Student: How does a nanobody grip a surface of loops and short strands, where charged groups lie among greasy ones and every buried polar atom gives up its water? The target is a bacterial rubredoxin-like domain-containing protein.

Target sequence: MDNKFRCKVCGYNYGDYVWGEDGKTPSFEICPCCGTTFGHEDVTIEGIQKKRRDWISGGGKWFVEKERPSNWTMEKQLNEAGIEI

Starting nanobody: QVQLVETGGGLVQPGGSLRLSCAASGFTDGNTVMGWARQVPGKGLEWVSYILYDYFPFYQDSVKGRFTISRDNAKSTVYLQMNSLKPEDTAVYYCATGRPRYPGGRNDWSWGQGTQVTVSS

This is the structural model for those sequences.
């Protein structure tokens, strides 16, 4: 799985580059899972960690509920993305 | 359609300053990014600085402390104050703006025609 397609905060597989092929060109698109704008909350490690803590403490709710897969769990997504909490 | 017009480029000595302006027309609501990319001779296009609708700025490392981005949402205008200019800042500077159509969607980018900045002794 190409991690360049995954939201740095929640691990959602966006299906296209979130920070460009070079990893340096934010798309400024919005993750439908955690609501992160690529190039805003995820610019620094501290920002990523803060947004992630807020998202997890809120129960891992989807920013766009209709985009949530029916058998989705936060734990499975984080594990697939290699994100340890 | 969004149209972008850059002004403020020119020739300046090292250590000098320039202020770029970019006025957008046809601009719609918030959730936009505005900013500046540059085409350095012999290199690809690179982001220099951008500013979100809530005035959150970003600067690439090579310009931090020297460049300041600002925006005036009432005028749909973004500014780039460039101080302590160096020869390596020589480039065509393009104004850009974009926003996603919806979360999970792709941005629809608009670009200006570019303004030349030349820093030469």

Tutor: It has to match both shape and chemistry, and the starting design has no reliably placed binding mode. The structures and binding effects we discuss, however plausible, are computed rather than measured. Numbering runs sequentially along each chain, and each mutation is made in the current lead, the best binder so far.

Student: What would you expect V33R, in CDR1, to do to binding?

Tutor: Probably weaken it. A small branched hydrocarbon becomes a long cation, but neither version docks convincingly, so contacts cannot explain the loss. We keep valine.

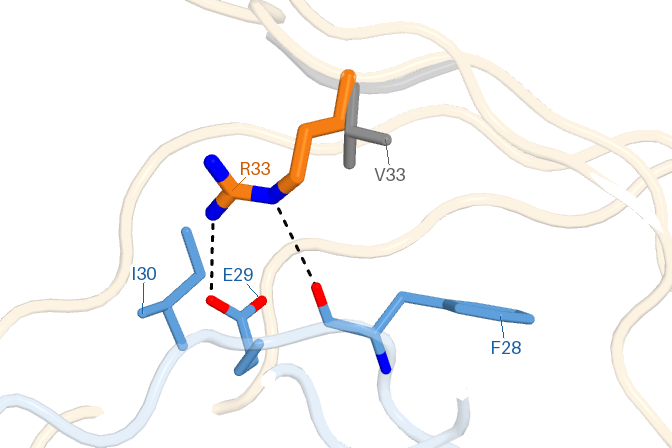
V33R near target F28, E29 and I30, with the old binder overlaid on the new pose, the old side chain gray, the new one orange and target residues blue. The close-ups each come from a single predicted structure, whose polar contacts are dashed; the text goes by what most predictions agree on, which may be fewer bonds.

Student: What if F56W is applied in CDR2?

Tutor: Expect roughly unchanged binding. The larger aromatic ring leaves the binder's placement just as uncertain, and the starting design remains the current lead.

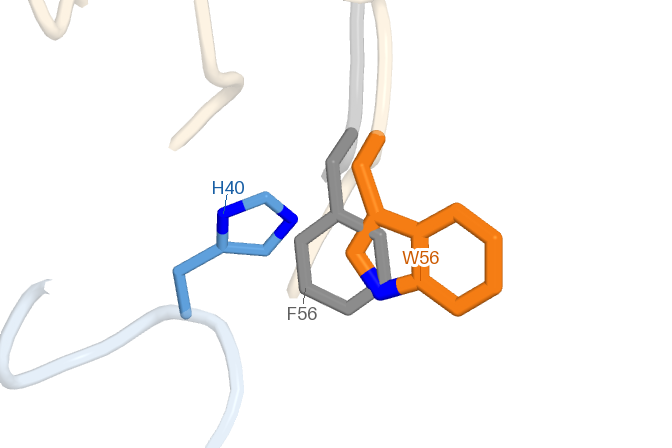
F56W beside target H40.

Student: Assume P103M is introduced in CDR3. Is binding predicted to drop?

Tutor: Yes, it is predicted to drop. Methionine is more flexible than proline, but without a dependable pose for either, the cause stays open. Proline stays.

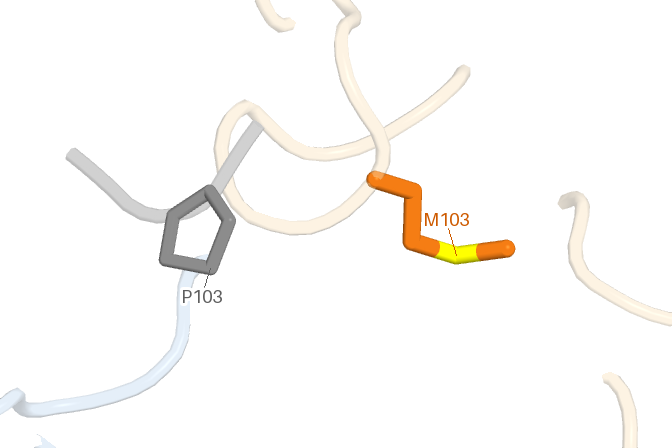
P103M, with the old binder overlaid on the new pose and no target residue close enough to draw.

Student: Does P103H retain, exceed or fall short of the current lead's binding?

Tutor: It exceeds it by far in the prediction, and becomes the current lead. Where the proline version had no settled placement, binder H103 now grazes target Y14 and E29. Histidine offers a flat ring that can hydrogen bond, though such light contact hardly explains so large a gain.

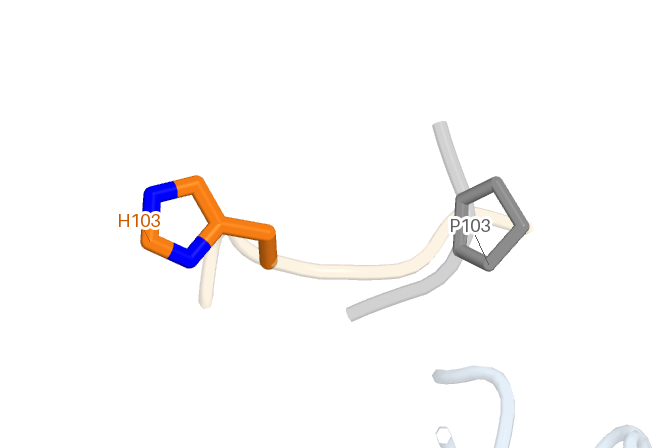
P103H, with the old binder overlaid on the new pose and no target residue within drawing range.

Student: Does R106Y, also in CDR3, lose or gain affinity?

Tutor: It gains a great deal of predicted affinity. Arginine had no lasting contact, whereas tyrosine lies against target F28 and hydrogen bonds to the backbone of target P26. Binder H103 also gains a hydrogen bond to target Y14. A ring with a polar tip seems to suit this spot, where an aromatic side chain adjoins accessible backbone. The current lead now carries P103H and R106Y.

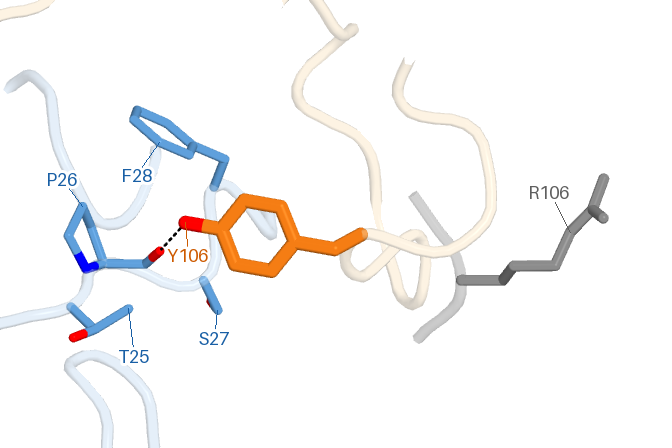
R106Y near target T25, P26, S27 and F28, with the old binder overlaid on the new pose.

Student: Which way does affinity move with G105A, next door?

Tutor: Downward, by prediction. Glycine brushes target S27 and E29, while alanine brushes only E29, and the hydrogen bond from the binder's H103 side chain to target Y14 disappears. The methyl group may shift the loop without adding useful contact. We keep glycine.

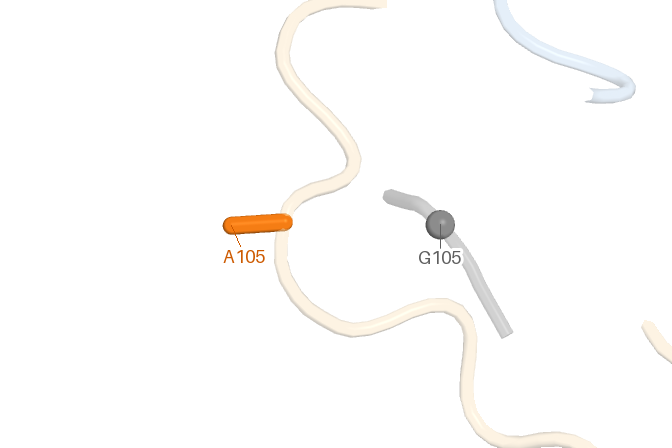
G105A, with the old binder overlaid on the new pose and no target residue near enough to show.

Student: What should H103I do to the strength of binding?

Tutor: Probably weaken it greatly. In the current lead, H103 rests on target Y14 and hydrogen bonds to it, while its backbone bonds to target Y14 and E29. Isoleucine keeps only the packing. Binder Y102 also leaves target Y14, and Y106 loses its hold on target P26 and F28. Hydrophobic bulk alone apparently cannot support this loop arrangement, so histidine stays.

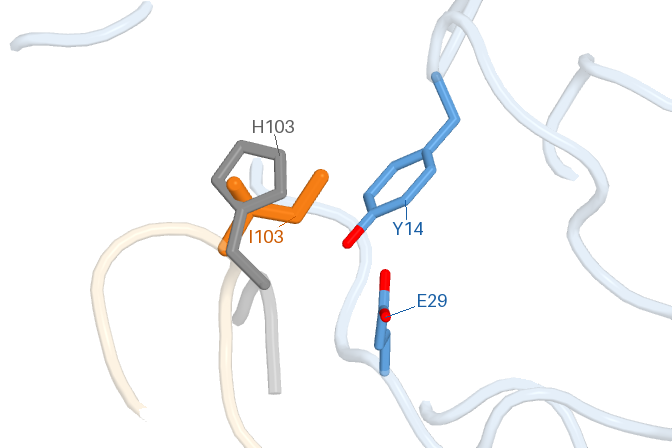
H103I beside target Y14 and E29.

Student: What would you expect from Y50F, in CDR2?

Tutor: Weaker binding, likely. Tyrosine nestles against target P26, F28 and G39 and hydrogen bonds to the G39 backbone. Phenylalanine, lacking the hydroxyl, keeps only F28. Binder F58 picks up target W19 and P26, and the G104 backbone bonds to target E29, but binder W47 loses its packing on F28, R101 its backbone bond to F28, and H103 its side-chain bond to Y14. The hydroxyl seems to help position the wider interface, and we keep it.

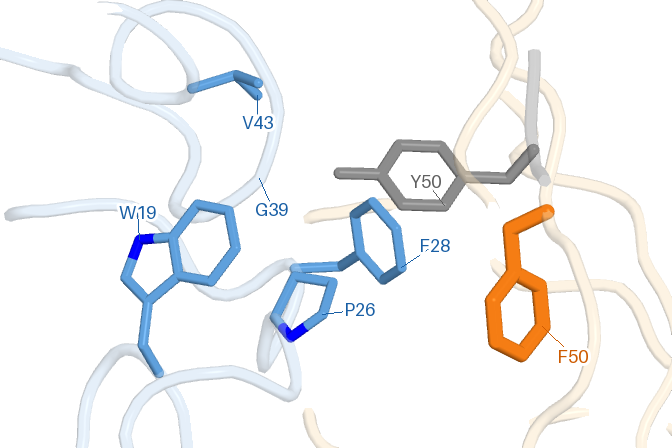
Y50F among target W19, P26, F28, G39 and V43.

Student: Suppose we introduce Y106H. Does predicted binding fall?

Tutor: Yes, steeply. Tyrosine's contact with target F28 and its bond to the P26 backbone give way to a glancing touch on target E29. Binder H103 loses its packing and side-chain bond with target Y14, although Y102 gains contact with target V64. Histidine may be too short to do tyrosine's job, so the current lead stands.

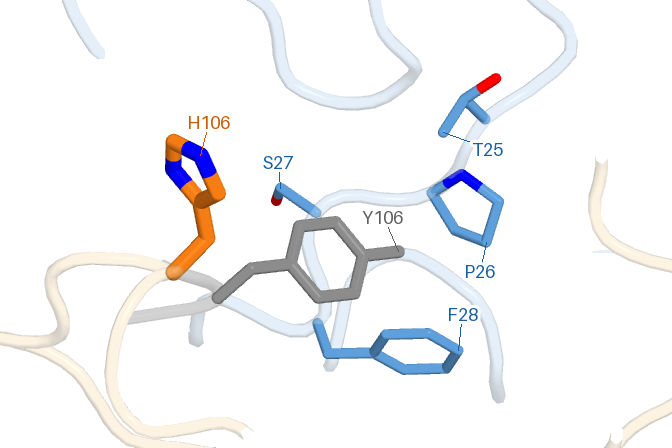
Y106H near target T25, P26, S27 and F28.

Student: Does Y102K, in CDR3, match, beat or trail the current lead?

Tutor: It is predicted to trail far behind. Binder Y102 lies against target Y14, P32 and E67, and hydrogen bonds to E67, which sits in a helix. Lysine could in principle pair with that glutamate, yet the variant has no trustworthy pose. Charge seems a poor substitute for the ring, so tyrosine stays.

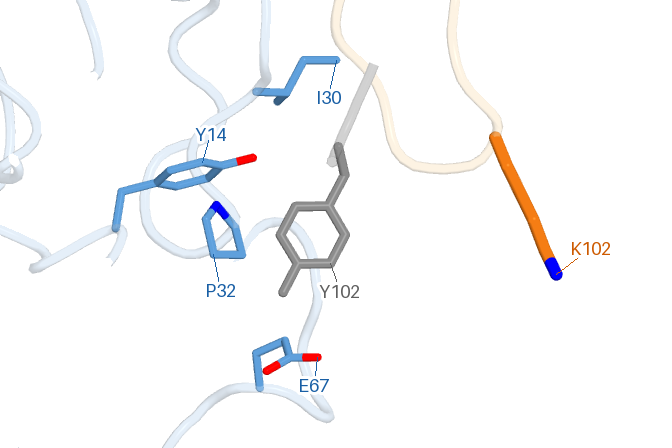
Y102K overlaid on the earlier design's pose, near target Y14, I30, P32 and E67.

Student: And does Y102R gain or lose affinity?

Tutor: It loses heavily in the prediction and is set aside. Arginine has a flat, hydrogen-bonding end, but tyrosine's contacts with target Y14, P32 and E67 again give way to uncertain docking. A flat cation apparently cannot replace the neutral ring.

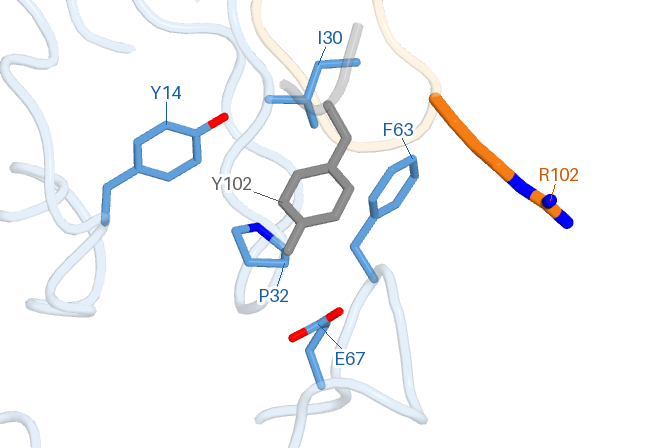
Y102R overlaid on the earlier design's pose, near target Y14, I30, P32, F63 and E67.

Student: In which direction does Y50R move affinity?

Tutor: Sharply downward, as modelled. Tyrosine fits against target P26, F28 and G39, while the arginine variant cannot be placed reliably. Burying a charge on that largely nonpolar patch is probably costly. We keep Y50.

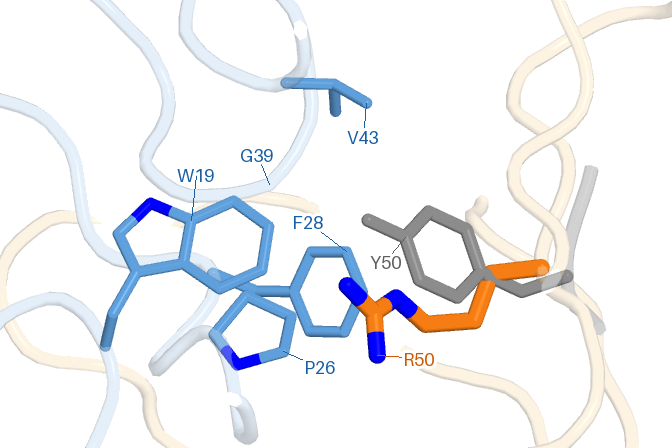
Y50R overlaid on the earlier design's pose, among target W19, P26, F28, G39 and V43.

Student: What would P100R, in CDR3, do to binding, if anything?

Tutor: Probably weaken it severely. Proline sits against target I30 and T37, both in strands, and with arginine no clear binding mode emerges. Either proline's compact fit or its restraint on the loop could matter here. It stays in the current lead.

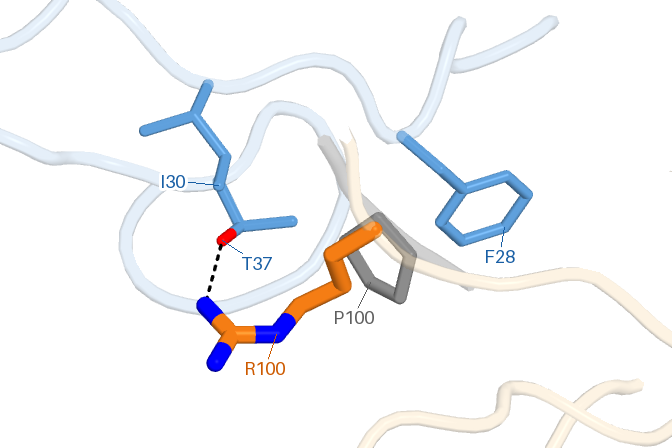
P100R near target F28, I30 and T37.

Student: What should I expect if Y50V is applied?

Tutor: Expect weaker binding. Valine still meets target F28 but gives up P26 and G39, including the hydrogen bond. Binder F58 shifts from target V43 to P26 and F28, while binder V33 loses its contact with F28 and R101 its backbone bond there. A small hydrophobe seems to fill only part of tyrosine's role, so we pass on it.

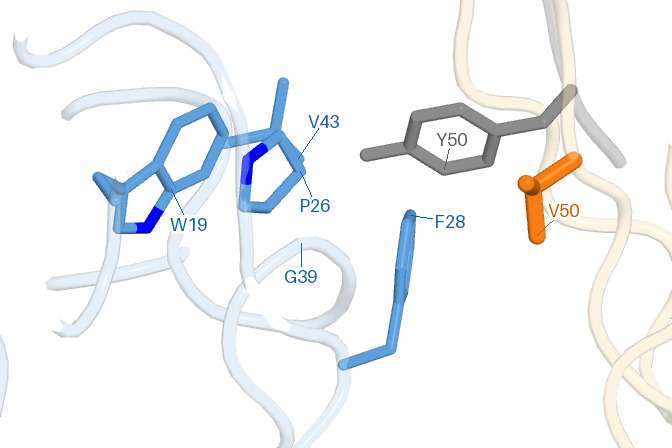
Y50V among target W19, P26, F28, G39 and V43.

Student: Assume D54E is made in CDR2. Is binding predicted to drop?

Tutor: Yes, a drop is predicted. Aspartate hydrogen bonds to target H40, whereas glutamate finds no stable partner. Binder Y53 gains contact with H40, but F56 loses target V43. Since the charge is unchanged, the extra length is the likely problem. Aspartate stays.

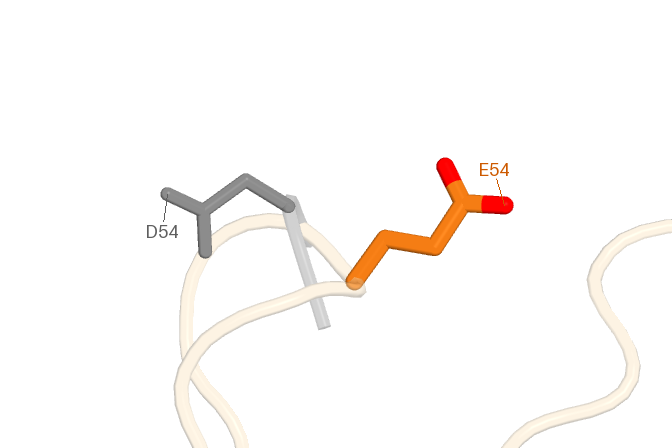
D54E, with the old binder overlaid on the new pose and no target residue close enough to draw.

Student: Does Y102D retain, exceed or fall short of the current lead's binding?

Tutor: It falls far short in the prediction, and we keep tyrosine. The ring that meets target Y14, P32 and E67 is gone, and so is any convincing pose. Repulsion from E67 may contribute, but the positive replacements also fare badly, which points to the lost tyrosine as the common cause.

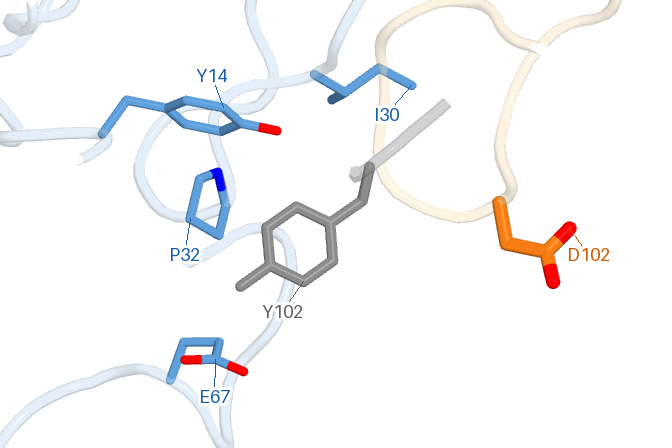
Y102D overlaid on the earlier design's pose, near target Y14, I30, P32 and E67.

Student: Is affinity lost or gained with Y50S?

Tutor: Much of the predicted affinity is lost. Serine touches target F28 but not P26 or G39. Binder F58 gains target W19 and P26, while D54 loses its bond to target H40 and F56 its contact with target V43. A hydroxyl apparently needs the ring's reach, and serine offers less nonpolar surface than valine or phenylalanine. Y50 remains.

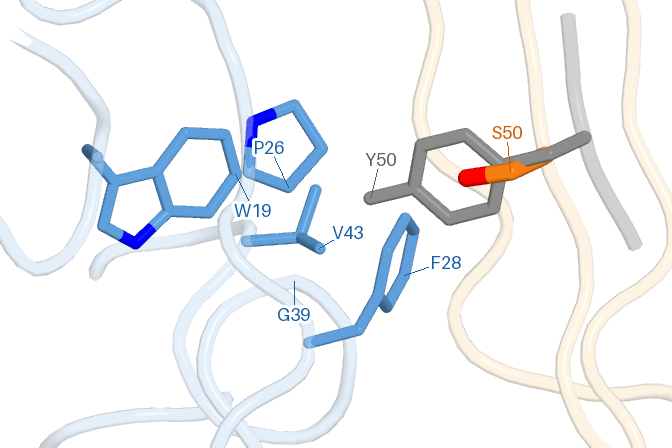
Y50S among target W19, P26, F28, G39 and V43.

Student: Which way does affinity go with G105Y?

Tutor: Nowhere much; it is predicted to stay put. Where glycine only skims target S27 and E29, tyrosine rests on E29 and bonds to it through its own backbone. The binder's G104 backbone also bonds to E29, P100 reaches target F28, and Y106 reaches target S27. As with alanine, H103 loses its side-chain bond to target Y14, though here the new contacts may compensate. The current lead is unchanged.

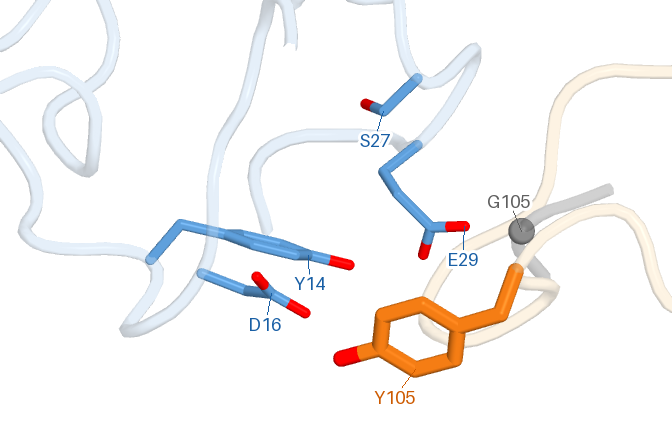
G105Y near target Y14, D16, S27 and E29.

Student: Which design comes out best overall?

Tutor: The one carrying P103H and R106Y. It is predicted to bind far better than the start, with moderate confidence in the modelled interface.

Its sequence: QVQLVETGGGLVQPGGSLRLSCAASGFTDGNTVMGWARQVPGKGLEWVSYILYDYFPFYQDSVKGRFTISRDNAKSTVYLQMNSLKPEDTAVYYCATGRPRYHGGYNDWSWGQGTQVTVSS

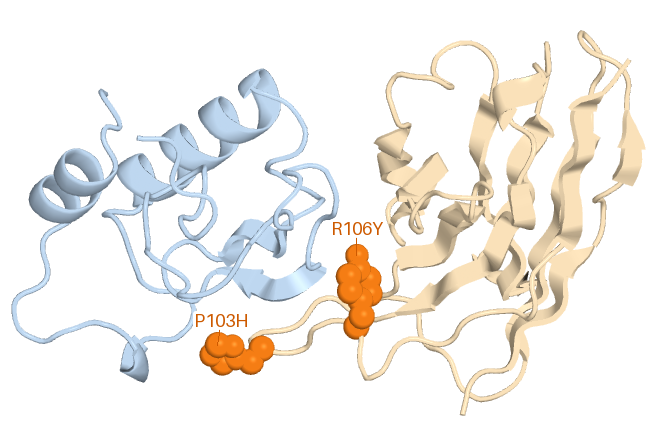
The whole final complex, with the target pale blue, the binder pale orange and the side chains introduced by P103H and R106Y as orange spheres.

Student: So what does this target want from a binder?

Tutor: The predictions favor surrounding target F28 with nonpolar and aromatic side chains, here binder V33, W47, Y50, Y106 and W109, while the R101 backbone pairs with the target strand at F28 and I30. They favor tyrosine at binder positions 50, 102 and 106 and histidine at 103, each combining ring packing with hydrogen bonding.

They also favor compact proline at 100 against target I30 and T37, and short aspartate at 54 for target H40, with binder L52, F56 and F58 covering the target's H40 and V43 patch. Position 105 accepts glycine or tyrosine better than alanine, so size alone is no guide there. They disfavor arginine at 50 or 100, either charge at 102, and even conservative swaps that remove a hydrogen-bonding group or change its reach.